# Substitutions in an antibody Fv against Selenoprotein M

The surface this antibody covered on Selenoprotein M, from Neoptera, combined a hydrophobic helical patch with an adjoining strand and loop, bordered by charged side chains. All structures and binding changes described here were computed by a model, not measured.

Target sequence: MAFKNVIFITLLCTYVAAFTNEDIVSARIESCRGCSLNRLPEVKKFIVEDVPAYDRVEVKYISGAPPELILLGTADNELERLPLSQLNREQCNELLQSKGFPKKNKKSEF

Starting Fv: VH: DVQLKQSGPGLVQPSQSLSITCTVSGFSLTNYAVHWVRQSPGKGLEWLGVIESEGATNYNAAFISRLTISKDNSKSQVFFKMNSLQANDTGIYYCGRDNGFFAIGYWGQGTSVTVSS VL: DIQMTQTTSSLSASLGDRVTISCRASQDIDDDLNWYQQKPDGTVKLLIYYTSNLDSGVPSRFSGSGSGTDYSLTISNLEQEDIATYFCQQSWNYPYTFGGGTKLEIK

Here is the predicted structure of the unmutated complex.
Amino acid sequence: MAFKNVIFITLLCTYVAAFTNEDIVSARIESCRGCSLNRLPEVKKFIVEDVPAYDRVEVKYISGAPPELILLGTADNELERLPLSQLNREQCNELLQSKGFPKKNKKSEF
Amino acid sequence: DVQLKQSGPGLVQPSQSLSITCTVSGFSLTNYAVHWVRQSPGKGLEWLGVIESEGATNYNAAFISRLTISKDNSKSQVFFKMNSLQANDTGIYYCGRDNGFFAIGYWGQGTSVTVSS
Amino acid sequence: DIQMTQTTSSLSASLGDRVTISCRASQDIDDDLNWYQQKPDGTVKLLIYYTSNLDSGVPSRFSGSGSGTDYSLTISNLEQEDIATYFCQQSWNYPYTFGGGTKLEIK
Repeated sequence: MAFKNVIFITLLCTYVAAFTNEDIVSARIESCRGCSLNRLPEVKKFIVEDVPAYDRVEVKYISGAPPELILLGTADNELERLPLSQLNREQCNELLQSKGFPKKNKKSEF
Repeated sequence: DVQLKQSGPGLVQPSQSLSITCTVSGFSLTNYAVHWVRQSPGKGLEWLGVIESEGATNYNAAFISRLTISKDNSKSQVFFKMNSLQANDTGIYYCGRDNGFFAIGYWGQGTSVTVSS
Repeated sequence: DIQMTQTTSSLSASLGDRVTISCRASQDIDDDLNWYQQKPDGTVKLLIYYTSNLDSGVPSRFSGSGSGTDYSLTISNLEQEDIATYFCQQSWNYPYTFGGGTKLEIK
């Protein structure tokens, strides 16, 4: 007695990541101005000295906020929020570049 | 073109209020903070306060009891109001856009304020 | 409040000179030091932010250096348009305080 198992598709809703790097339009860095950022000198140097070399990246200062990288879609919608507090300066740059933001010439005049 | 154009009265009576409007163009107030600074003969340059892109304010403690900074994002306007002016409040008042990196990258033309008796 | 001191209030130099303007903070400000130029007409311009980063459009004859409490602005090959007053400012902690300014004149 052989019953063919009709695969009742248990819809394995594998929730694939909702975006790829091609969906990322812009990025935002959120941070406080002093407090926790002043205790993270590598991240502060990234924000102040490296971020200007990236197009489509802006910085917003929010009281009490830890430094975070926010990836934004076409509707200015948040795709992902990535903490920066445990990264050094090189790792911050590598992270941003891995998300499709090339670092421009460091002497650039915007 | 990033520009900050200031308006408001140049002559103020003692104990009256000072109001200055900073109208911005070439950027959005939802993306950049705006600072206020004054320059006086007796005290040089003094930082007065900032309004963040998200609307929060921080004031120099010496002015917090009489200073209000506010904005209207849809009109691209930042408002400065300081109460109870005295002779030592005479000076030039500036608004300026934060460059995103803890400096004031673009400055308004300044508003000359005289508090006369 | 962090006090910013520019001990030289006025400085005279000749065209083509190299000029250095000093600024001292009352505490360590970890390179959070900016330089502004104010022209005689009152126009203010950012020159340098975070000790040594030239603002866009600023001539390369301007440079900044320093660390800790001691900072300087250098103008190489002084030009007529460099007649101005130069201010340092710390942005480490509120209130963001300014130095007293150094007025630069051409001999």

Antibody residues carry H: (heavy) or L: (light), target residues have no prefix, and numbering is sequential along each chain.

Initially, H:Phe101 and H:Phe102 lay against the patch around Val48 and Tyr61. H:Glu52 and H:Asp98 formed salt bridges with Arg33, H:Glu54 with Lys60, and L:Asp32 with Lys44. Each round modified the reference, meaning the best design so far.

## Round 1: H:F102L

After H:F102L, the binder was predicted to hold the target far more loosely than the starting reference did. In CDR-H3, H:Phe102 had touched Arg33, Leu37, Lys44 and Tyr61, whereas the variant could not be placed reliably. In this background, leucine may have filled that space poorly.

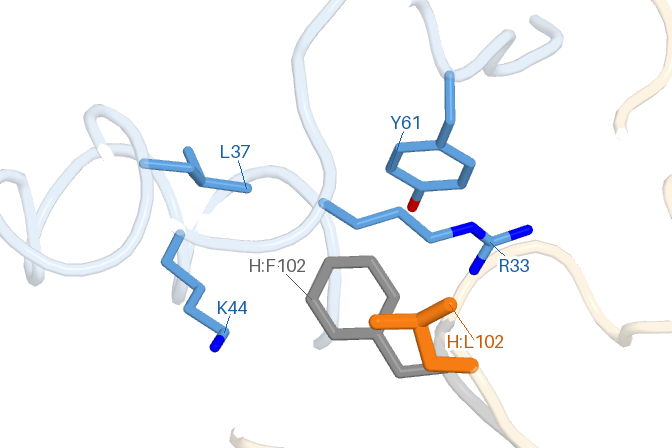
H:F102L overlaid on the earlier pose, with the old side chain gray, the new one orange, and target Arg33, Leu37, Lys44 and Tyr61 blue. The close-ups each come from a single predicted structure, whose polar contacts are dashed; the description keeps to bonds found in a majority of the models.

## Round 2: H:D98Y + H:F102Y

With H:D98Y + H:F102Y installed, the Fv was modelled as an inferior binder. H:Tyr98 rested against Arg33 without the aspartate's salt bridge, and H:Tyr102 exchanged the phenylalanine's partners for Val48. H:Glu52 also stopped packing against Arg33. Either CDR-H3 substitution could have been responsible.

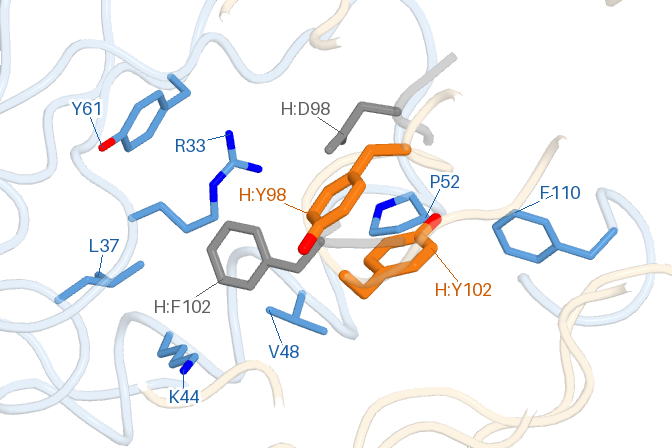
H:D98Y + H:F102Y beside Arg33, Leu37, Lys44, Val48 and Tyr61.

## Round 3: L:W92M

Benchmarked against the reference, L:W92M ranked lower for predicted binding. This CDR-L3 position kept its backbone hydrogen bond to Asn38 but lost its packing there. A flexible methionine apparently could not replace the broad, flat face of tryptophan.

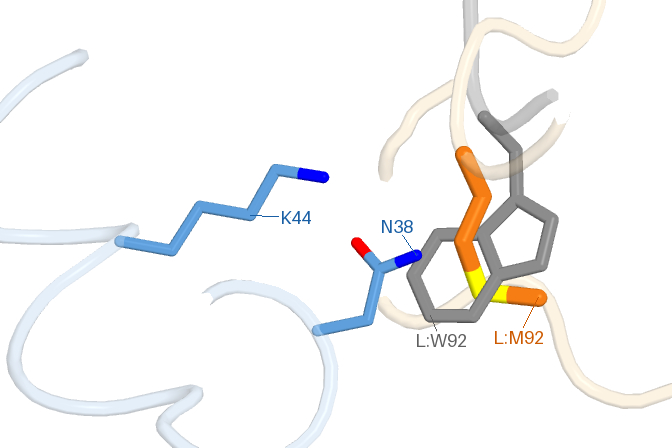
L:W92M near Asn38 and Lys44.

## Round 4: L:D32Q

Once L:D32Q was introduced, the computed interaction weakened. The CDR-L1 salt bridge to Lys44 gave way to a hydrogen bond and packing. H:Phe101 gained Val59, but L:Tyr50 lost Lys45, and the hydrogen bonds from L:Asn53 to Glu49 and L:Trp92 to Asn38 disappeared. The charge pair may have helped seat the light chain.

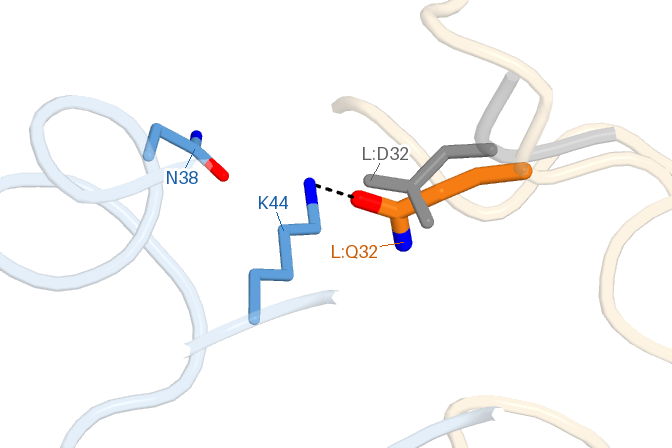
L:D32Q with Asn38 and Lys44.

## Round 5: H:F101L

In models of the complex, H:F101L bound more favorably than the reference and replaced it. In CDR-H3, phenylalanine had contacted Ile47, Val48, Val51 and Pro52, while leucine retained only Val48 and Pro52. Leucine suits such nonpolar partners, although the contacts alone did not explain the gain.

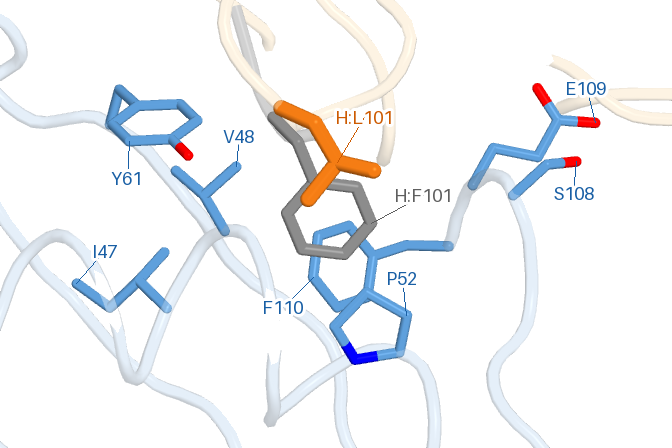
H:F101L among Ile47, Val48, Pro52 and Tyr61.

## Round 6: H:E54D

After H:E54D, the binder was expected to hold on about as tightly as the reference, which was retained. The shorter CDR-H2 acid gave up its packing and salt bridge with Lys60 and merely grazed Tyr61 and Ile62. That bridge therefore seemed dispensable here.

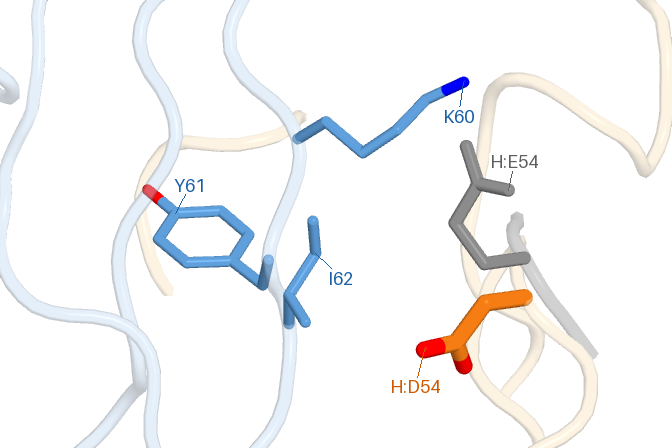
H:E54D alongside Lys60, Tyr61 and Ile62.

## Round 7: L:Y50L

Installing L:Y50L gave a far inferior binder in the predictions. The CDR-L2 tyrosine had spanned Lys45, Val48 and Glu49, and no dependable binding arrangement emerged with leucine. A broad ring with a polar tip probably suited this partly charged helix face better.

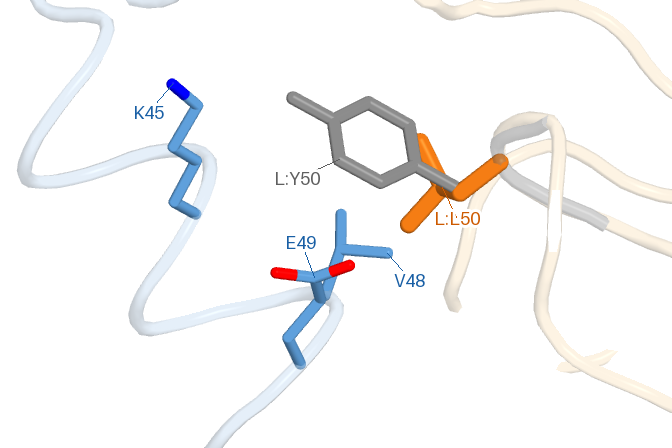
L:Y50L superimposed on the earlier pose, with Lys45, Val48 and Glu49.

## Round 8: H:L101Y

Compared with the reference, H:L101Y ranked about equally for computed binding and was not adopted. Tyrosine kept Val48 and Pro52 and added Ile47. Since a ring was tolerated, leucine's earlier advantage over phenylalanine was unlikely to reflect size alone.

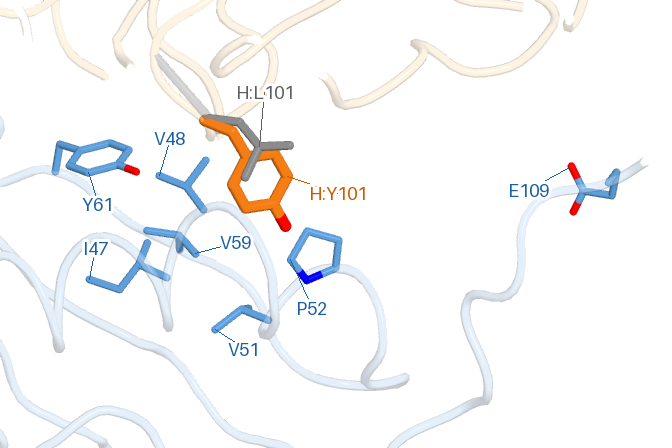
H:L101Y near Ile47, Val48 and Pro52.

## Round 9: H:E52Y

With H:E52Y introduced, the predicted interaction weakened sharply. The CDR-H2 glutamate had paired with Arg33, and the variant's position on the target was uncertain. Lost charge, added bulk or both could have caused the drop.

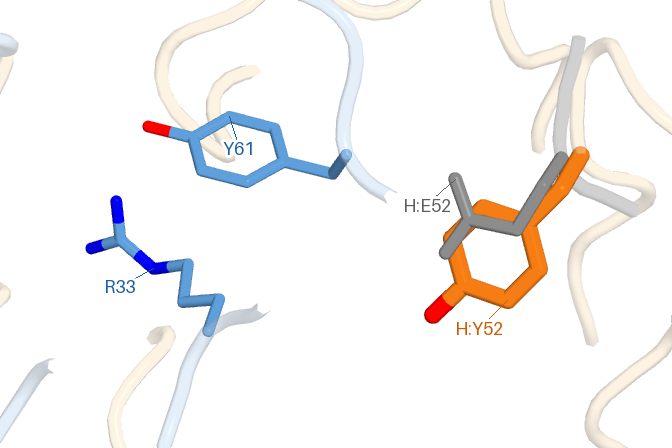
H:E52Y with Arg33 and Tyr61.

## Round 10: H:S53D + H:F102Q

When modelled with the target, H:S53D + H:F102Q bound far less favorably than the reference. H:Ser53 in CDR-H2 had only brushed Lys60, while H:Phe102 had nestled among Arg33, Leu37, Lys44, Val48 and Tyr61. No trustworthy placement was found for the variant. Burying a polar glutamine may have been costly, but the aspartate's effect was not isolated.

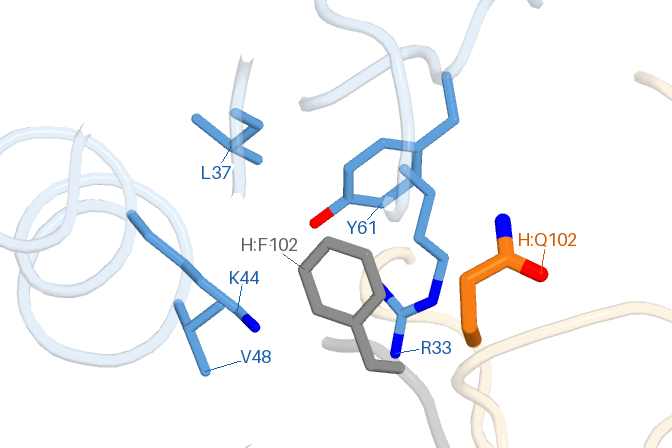
H:F102Q among Arg33, Leu37, Lys44, Val48 and Tyr61.

## Round 11: H:N31K + H:F102L

After H:N31K + H:F102L, the binder was predicted to grip the target more tightly, and it became the reference. In CDR-H1, H:Asn31 had skimmed Glu58 and Lys60; lysine made similarly faint contacts, extending to Val59 and Phe110. H:Leu102 kept Arg33, Val48 and Tyr61 but released Leu37 and Lys44, while H:Glu52 gained packing against Tyr61.

H:F102L alone had fared very badly in round 1, so context evidently mattered. The neighboring H:Leu101 or attraction between H:Lys31 and Glu58 may have made the difference.

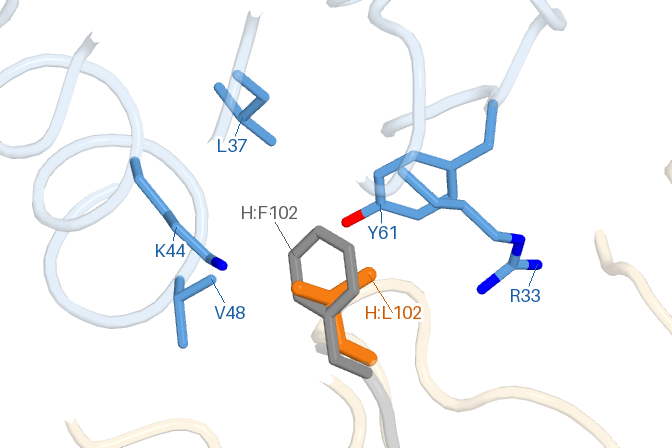
H:F102L beside Arg33, Leu37, Lys44, Val48 and Tyr61.

## Round 12: L:Y50R

With L:Y50R in place, the Fv was expected to be an inferior binder. Arginine kept Val48 and formed a salt bridge with Glu49, but lost Lys45 and approached the like-charged Lys44. L:Tyr49 also parted from Val48, and L:Asn53 from Glu49. Repulsion and disturbed neighbors plausibly outweighed the new bridge.

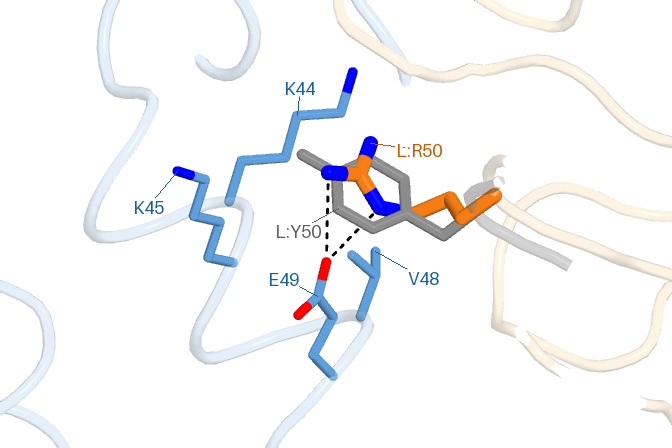
L:Y50R with Lys44, Lys45, Val48 and Glu49.

## Round 13: H:E54F + H:L101F

Set against the reference, H:E54F + H:L101F ranked far lower for predicted binding. H:Glu54 had paired with Lys60, and H:Leu101 had touched Val48, Pro52 and Ser108; the new contacts could not be assigned with confidence. Reversing round 5 may have hurt, as may a bulky ring beside Lys60.

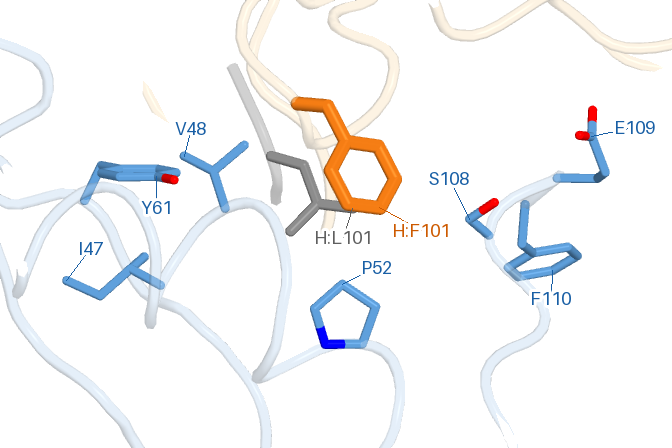
H:L101F near Ile47, Val48, Pro52 and Ser108.

## Round 14: H:L102I + L:Y49H

Once H:L102I + L:Y49H was introduced, the modelled interaction weakened greatly. Isoleucine kept Tyr61 but lost Arg33 and Val48. The framework residue L:Tyr49 had lain against Val48 and Ser108 and hydrogen-bonded to the Lys107 backbone, whereas histidine scarcely reached Val48. H:Glu52 also lost Tyr61, and L:Tyr94 lost Arg33. Altered branching and a smaller ring could each have loosened the fit.

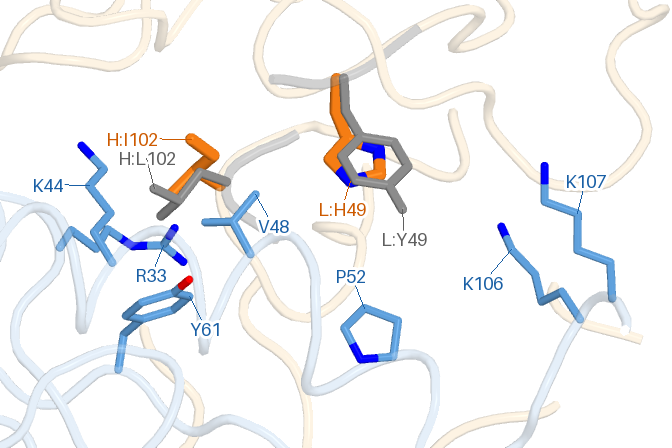
H:L102I + L:Y49H with Arg33, Val48, Tyr61 and Lys107.

## Round 15: H:K31W + L:N53D

In the calculations, H:K31W + L:N53D bound far less favorably than the reference. H:Lys31 had sat near Glu58, and L:Asn53 in CDR-L2 had hydrogen-bonded to Glu49 and Lys106. The variant yielded no convincing complex. Aspartate might have repelled Glu49, or tryptophan might have crowded the strand.

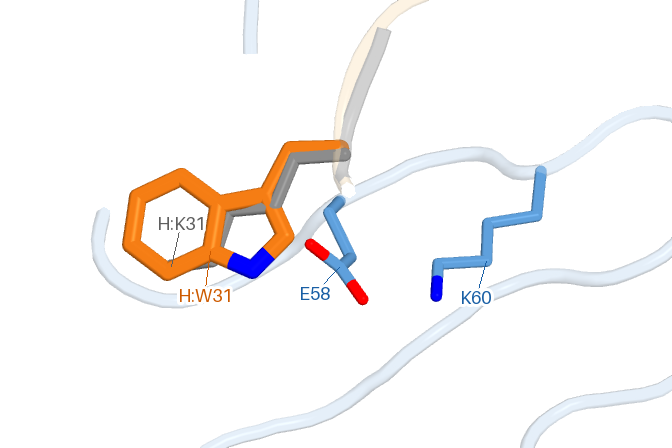
H:K31W laid over the earlier pose, beside Glu58 and Lys60.

## Round 16: H:G100K

After H:G100K, the binder's computed hold was tighter, and the variant became the reference. Lysine preserved the CDR-H3 glycine's backbone hydrogen bond to Tyr61 and added packing against Val59 and Phe110. H:Leu101 also reached Phe110, and H:Tyr106 hydrogen-bonded to Glu109.

In exchange, H:Thr30 lost its backbone hydrogen bond to Lys60, H:Glu52 its contact with Tyr61, and L:Tyr94 its contact with Arg33. Lysine's long hydrocarbon stem probably filled space that glycine had left empty.

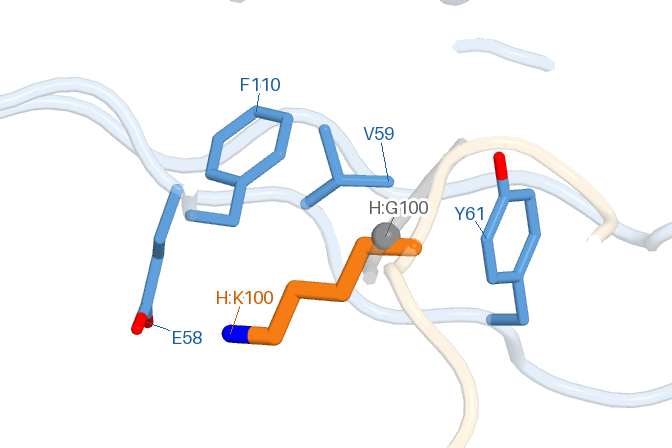
H:G100K among Glu58, Val59, Tyr61 and Phe110.

## Round 17: H:L102V

Carrying H:L102V, the Fv was predicted to be an inferior binder. Valine retained Val48 but lost Arg33 and Tyr61, although H:Leu101 gained a backbone hydrogen bond to Tyr61. The shorter side chain apparently could not span the site.

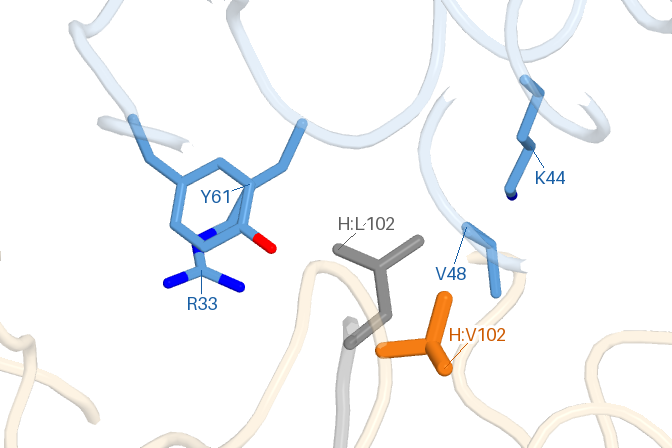
H:L102V near Arg33, Lys44, Val48 and Tyr61.

## The resulting design

The best design came from round 16 and carried H:N31K + H:G100K + H:F101L + H:F102L. Its predicted binding was far better than that of the starting Fv. The interface was modelled with confidence and included a salt bridge from H:Lys31 to Glu58.

Final Fv: VH: DVQLKQSGPGLVQPSQSLSITCTVSGFSLTKYAVHWVRQSPGKGLEWLGVIESEGATNYNAAFISRLTISKDNSKSQVFFKMNSLQANDTGIYYCGRDNKLLAIGYWGQGTSVTVSS VL: DIQMTQTTSSLSASLGDRVTISCRASQDIDDDLNWYQQKPDGTVKLLIYYTSNLDSGVPSRFSGSGSGTDYSLTISNLEQEDIATYFCQQSWNYPYTFGGGTKLEIK

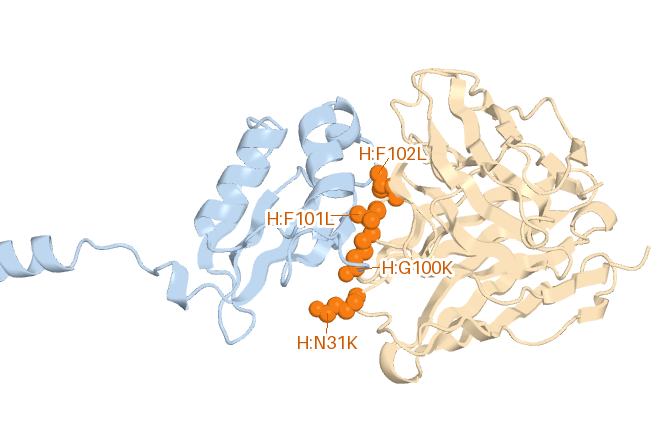
The final complex, with the target pale blue, the binder pale orange, and side chains that differ from the start as orange spheres.

## What this target wants from a binder

The predictions favored a CDR-H3 that laid hydrocarbon against Val48, Pro52, Val59, Tyr61 and Phe110. That meant lysine at H:100, leucine or tyrosine at H:101, and leucine at H:102, the last only in the company of H:Lys31 and H:Leu101. Valine at H:102 was disfavored, as were paired substitutions placing isoleucine, glutamine or tyrosine there.

Around this center, they favored acids facing basic residues: H:Glu52 and probably H:Asp98 at Arg33, and L:Asp32 at Lys44. H:54 accepted either acid, and H:Lys31 complemented Glu58. Aromatic side chains were preferred at L:50 and L:92, and possibly L:49. The changes to avoid, by these predictions, were neutralizing the partners of Arg33 and Lys44, trading the L:50 or L:92 ring for an aliphatic chain, and placing positive charge beside Lys44.